# Fitting a minibinder to a SocA-like antitoxin

Our starting design was a helical minibinder of 84 residues that could not be placed with confidence on its target, a bacterial antitoxin SocA-like Panacea domain-containing protein. Every structure and binding effect here was computed, and none was measured.

Target: MLSCFDVAEYFLSLADEDAGDQISNSKLQKLVYYAQGFSLVLLGRSLFEERIEAWEHGPVVPDLYRKYRHHGSDGITTQSEIDYDKFSEEERELLDEVYECFGQFSAWKLKNLSHEEPPWKDYKGTIIPNDAMAEYFKTQVI

Starting binder: GEKLYKELKNLVEKSEKFIKKLKKEGIKPKKDPEKLANAEFAIRMGIKKLKRAIEKTKDNKEKFKEYLERAKKLLKELREIKES

Predicted structure:
């Protein structure tokens, strides 16, 4: 079982700092949220056990947010060594495609999208259950 | 098995209907770019699952290959729509 930190570090490793590609704390939270939601539907399981909460600015994993809080709104610039053997082939494929398809959107755009989605709307100020995420994301994979 | 085949068949067929509707009704990619991104994600994941199914199973292999080719065509069409 991965942690939310493993998933976050994977996304950060995909960002090409030399090409100016950066991920802010807010954008990271959204990518991690999408990874968890799509995993529940496409892999039939969660990627991590940490809970996702519906905060003012969108879905957030609290401990993950706190880890990167000192970056403020700036891009997270870290050099983390990734143990790719920790991830299954299916998990790596999922994370790569989440980044490829959703990493093109700004943090602002991703925030606005999540505000229109039932998991955030229905659970504002509380924990978003995996069942609520699965129900919503099932409709998004056509 | 049979559940996976039905799942992948449904994915491809639904994606074909979605793209056909987009082409027929005139596309609004600028209004709902997230729907296009969700569709692309689903098709790309479907392609990966189809490739894996072809490698793992002896049954329905030719049907999976047919759906793989259809899914690849859909991805190309969707990308063309996004660029129009």

Each mutant was built on the best design so far, the incumbent, and compared with it.

## 1. F41W, A42L and R52L

The F41W, A42L and R52L mutant was predicted to bind less avidly than the starting design, which stayed. All three substitutions lay in binder helix 3, but neither design had a reliable placement, so contacts could not tell us why.

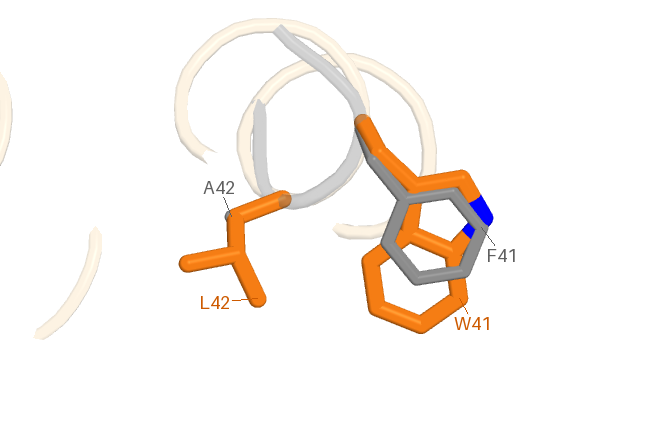
F41W and A42L, with the old binder overlaid on the new pose, old side chains gray and new ones orange; target residues, blue elsewhere, were too distant to draw. Throughout, dashed lines are the polar contacts of just the one model drawn; a bond that most other predictions lack is treated as absent in the text.

## 2. F41L

With F41L, the target was expected to be held more tightly, and we had a new incumbent. The binder now sat in a definite place, its L41 against target F38, E97, V98, C101 and F102. Leucine probably fitted this largely hydrophobic patch better than a rigid ring did.

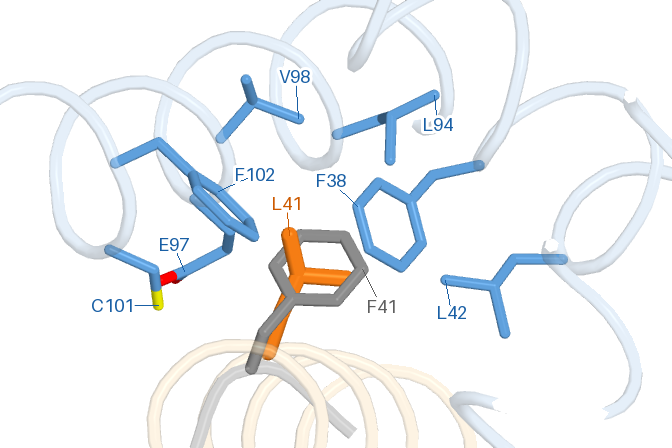
F41L among target F38, V98, C101 and F102.

## 3. N38S

Modelled binding after N38S was better than the incumbent's, so serine was kept. In helix 3, asparagine had hydrogen-bonded to target Q140. Serine gave up that bond but rested against both Q140 and target F38, while binder E34 reached target E117 and Y136. Perhaps the smaller side chain let the helix settle closer.

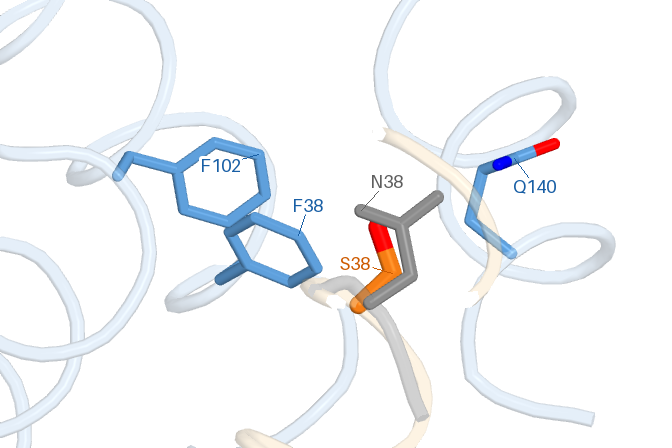
N38S beside target F38, F102 and Q140.

## 4. R44M

Engineering in R44M gave the target a looser predicted partner, and arginine stayed. Methionine still lay against target E97 but could not keep the salt bridge, suggesting that charge mattered at this helix 3 position. Binder E34 also lost its hold on target E117 and Y136.

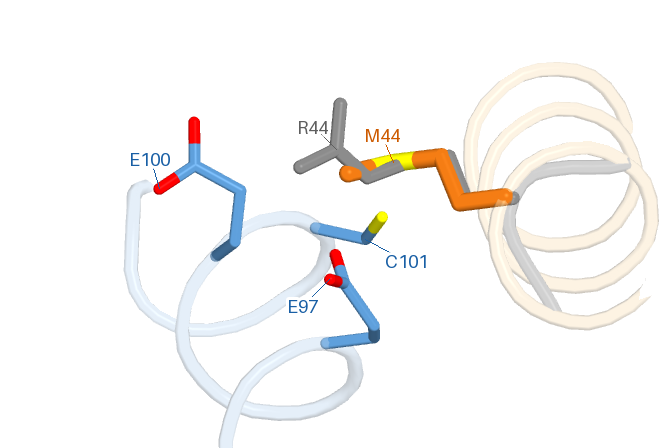
R44M near target E97, E100 and C101.

## 5. A37Y

The A37Y mutant was computed to bind less avidly than the incumbent and was dropped. Tyrosine met target F102 and F105 as alanine had, but binder P33 and K35 lost their packing against target F105 and Q140, respectively. The ring may have propped up this end of helix 3.

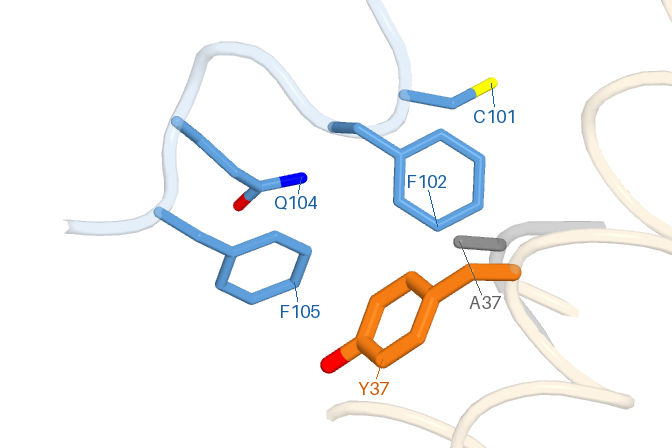
A37Y beside target F102 and F105.

## 6. E34G

With E34G, the model had the target held more tightly, and glycine was carried forward. The glutamate, early in helix 3, had leaned on target L113 and hydrogen-bonded to Y136, but it also pressed against the target's acidic E117. Glycine only grazed target F102 and L113. Relief from repulsion plausibly outweighed the lost bond.

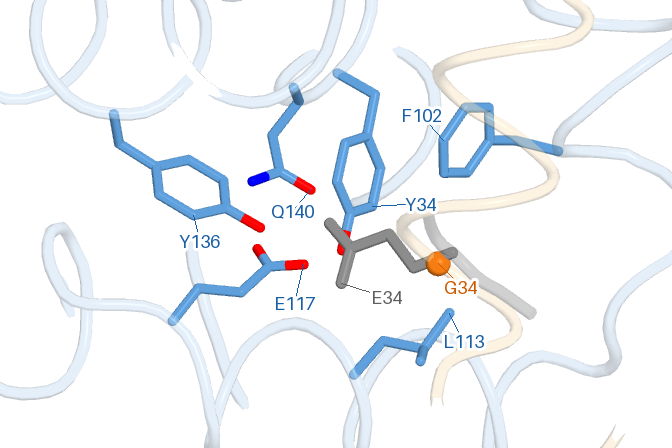
E34G with target F102, L113, E117 and Y136.

## 7. G1S, S15A and K48Y

Predicted binding after G1S, S15A and K48Y surpassed the incumbent's, and all three were kept. Before and after, binder position 1 made no lasting contact, and position 15 in helix 1 merely brushed target I142. In helix 3, Y48 traded lysine's salt bridge to target E97 for packing along E89, E90 and E93. Binder R44 gained a salt bridge to target E100, while binder R52 lost one to target E93. We could not credit any single substitution.

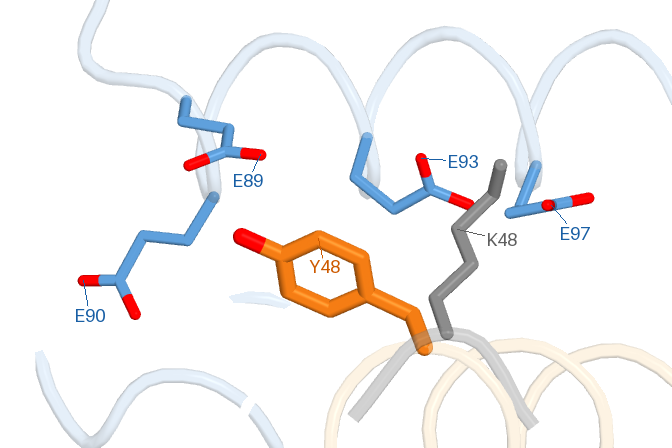
K48Y facing target E89, E90, E93 and E97.

## 8. S38Q, R52A and R79T

Together, S38Q, R52A and R79T made a far looser predicted partner, and none was retained. Binder position 52 lost its salt bridge to target E89, and position 79 in helix 4 lost one to target E100. Glutamine hydrogen-bonded to target E117 and Y136, but binder K35, A39 and L41 each lost a contact. This mutant alone could not apportion the blame.

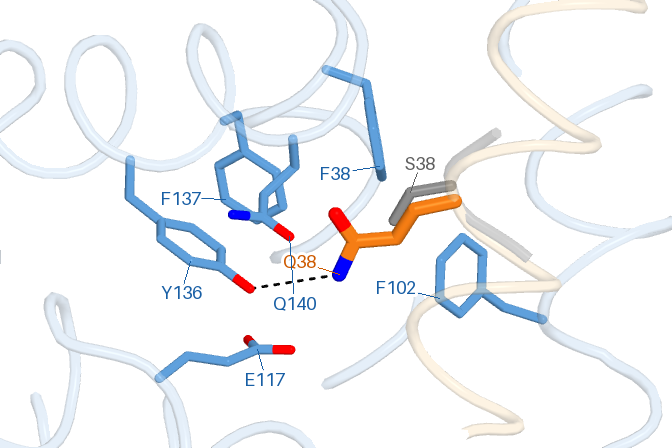
S38Q among target F38, F102, E117, Y136 and Q140.

## 9. A15Y, S38W and L41R

The A15Y, S38W and L41R mutant was expected to bind far less avidly and was discarded. The binder shifted: its Y15 had no stable contact, and W38 and R41 both hydrogen-bonded to target Q140. Position 41 no longer reached target E97 or V98. Charge in a hydrophobic patch and bulk at position 38 were both plausible causes.

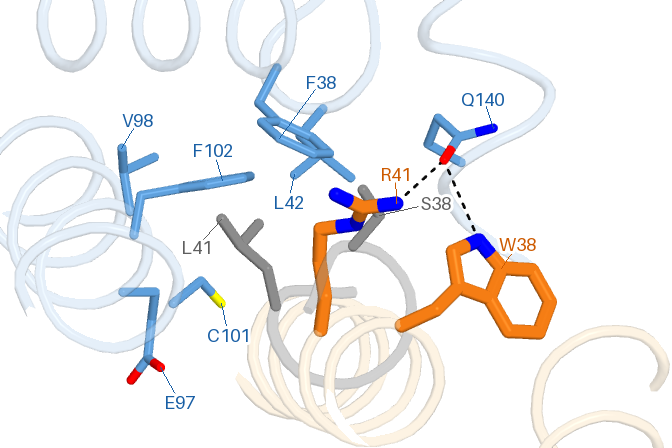
L41R and S38W near target F38, C101, F102 and Q140.

## 10. K14R and L41F

Had K14R and L41F been adopted, the predicted hold on the target would have been far weaker. Binder R14 in helix 1 added a hydrogen bond to the backbone of target I142. F41 reached target L42 but lost F102, and binder K35 and S38 each lost a contact. I suspected the ring, given the earlier F41L result, although it was not isolated here.

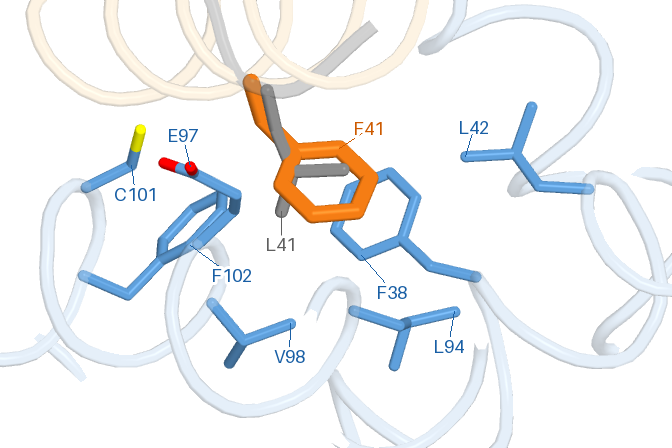
L41F among target F38, L42, V98, C101 and F102.

## 11. R52Y

Computed binding after R52Y was worse than the incumbent's, so arginine remained. From late in helix 3 it had formed a salt bridge with target E89, whereas tyrosine found no lasting partner. In this incumbent, that attraction apparently helped.

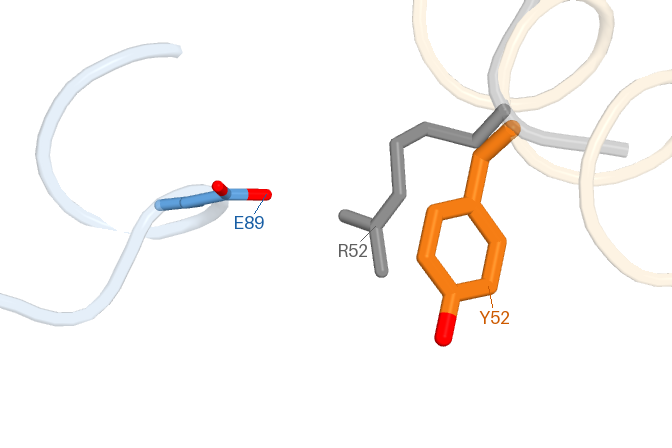
R52Y near target E89.

## 12. S38Q

Engineered in alone, S38Q gave the target a far looser partner in the model, and serine stayed. Glutamine added packing against target F102 and F137 and hydrogen bonds to E117 and Y136. Yet binder K35 lost its bond to the target's T139 backbone, and binder A39 and L41 came off target I142 and F102, respectively. The longer side chain seemed to gain contacts at its neighbours' expense.

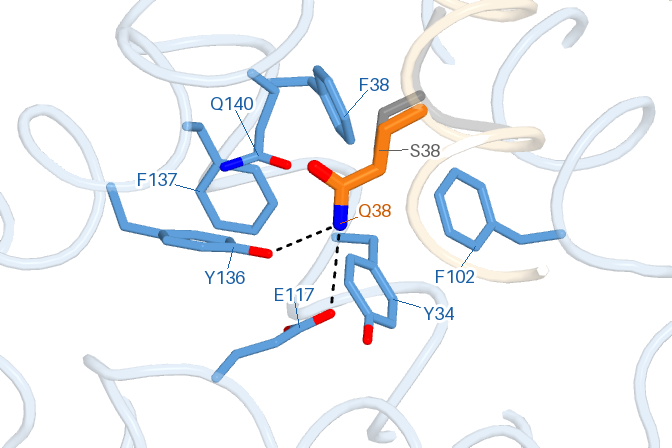
S38Q with target F38, F102, E117, Y136, F137 and Q140.

## 13. A42S and Y48H

The A42S and Y48H mutant was predicted to bind more avidly and became the incumbent. Binder S42 kept alanine's contact with target V141 and added packing and a backbone hydrogen bond to I142. Binder H48 left target E89 and E90, stayed on E93 and hydrogen-bonded to E97. Meanwhile, binder L11 and A15 closed onto target I142. Either helix 3 substitution, or both, could have supplied the gain.

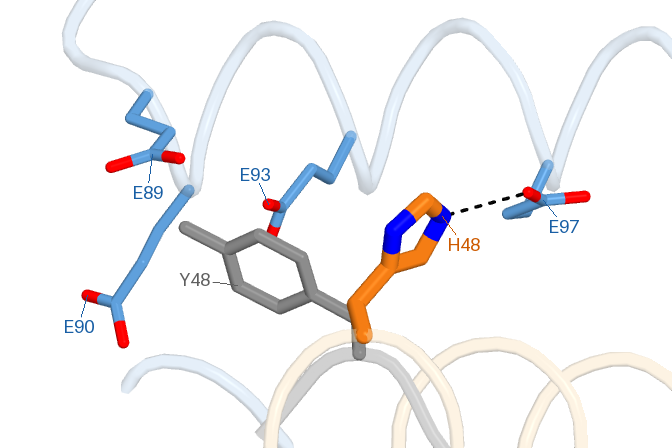
Y48H facing target E89, E90, E93 and E97.

## 14. R52Y

With R52Y on this incumbent, the target was expected to be held about equally tightly, and arginine was retained. Tyrosine again found no steady partner, this time forfeiting salt bridges to target E89, E90 and E93. The contacts did not explain why the loss was now tolerated.

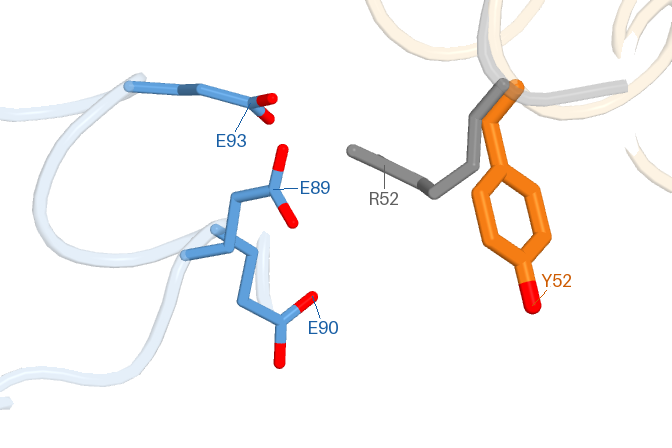
R52Y near target E89, E90 and E93.

## 15. K14H

Modelled binding after K14H was on par with that of the incumbent, which stayed. Lysine had rested on target I142, while histidine only skimmed it, and binder L11 slipped off it too. These helix 1 contacts appeared to be dispensable.

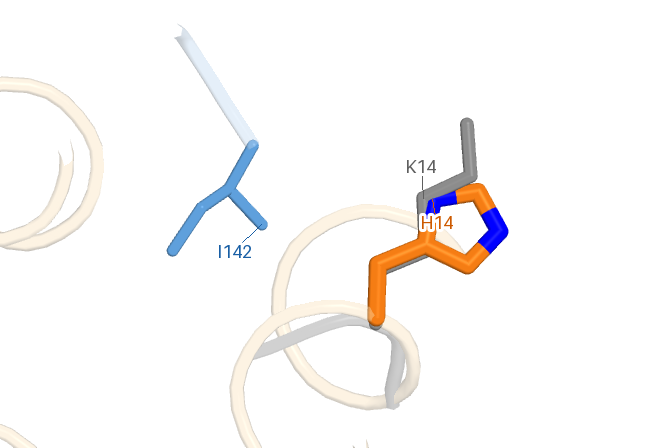
K14H beside target I142.

## 16. R52K

Engineering in R52K left the target an essentially unchanged predicted partner, and the incumbent stood. Lysine kept the salt bridge to target E93 but not those to E89 and E90. Such surface pairs may contribute little because water competes for the charges.

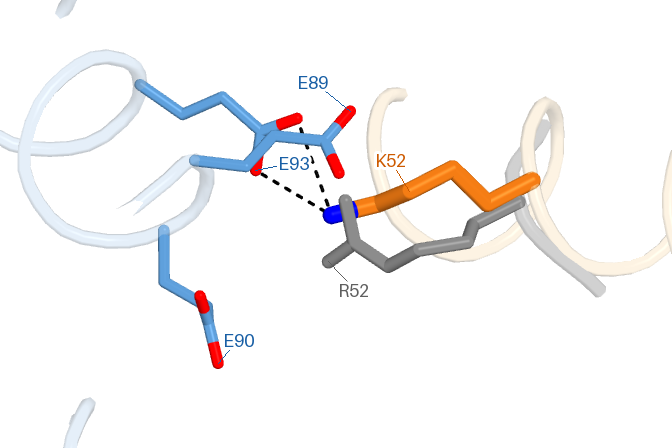
R52K near target E89, E90 and E93.

## What this target wanted

The best design was mutant 13, predicted to bind far better than the start, with a confidently modelled interface. It carried G1S, S15A, E34G, N38S, F41L, A42S and K48H.

Final binder: SEKLYKELKNLVEKAEKFIKKLKKEGIKPKKDPGKLASAELSIRMGIHKLKRAIEKTKDNKEKFKEYLERAKKLLKELREIKES

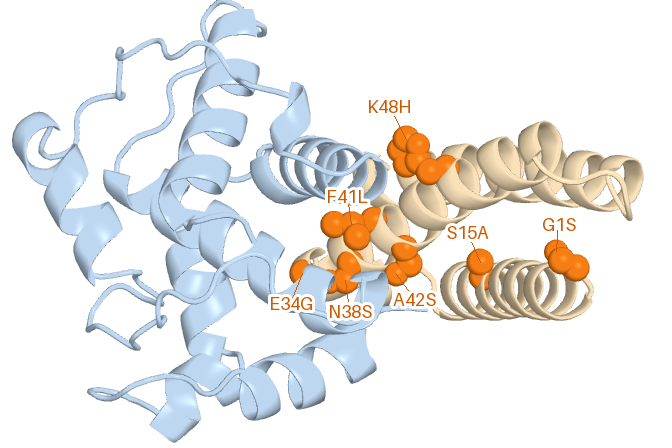
The final complex, with the target pale blue, the binder pale orange and side chains that differ from the start as orange spheres.

The predictions favored an interface carried by binder helix 3, with leucine at position 41 against target F38, V98, C101 and F102. Nearby they favored small binder residues: glycine at 34, alanine at 37 and serine at 38. Serine at 42 and histidine at 48, favored as a pair, offered hydrogen bonds to the target's I142 backbone and E97.

Facing target E97 and E100, arginine was preferred to methionine at binder position 44, whereas position 52 became tolerant in the final design. The things to avoid, by these predictions, were bulk at binder positions 37 and 38, an acid beside target E117, and an aromatic ring or, less certainly, a charge at binder position 41.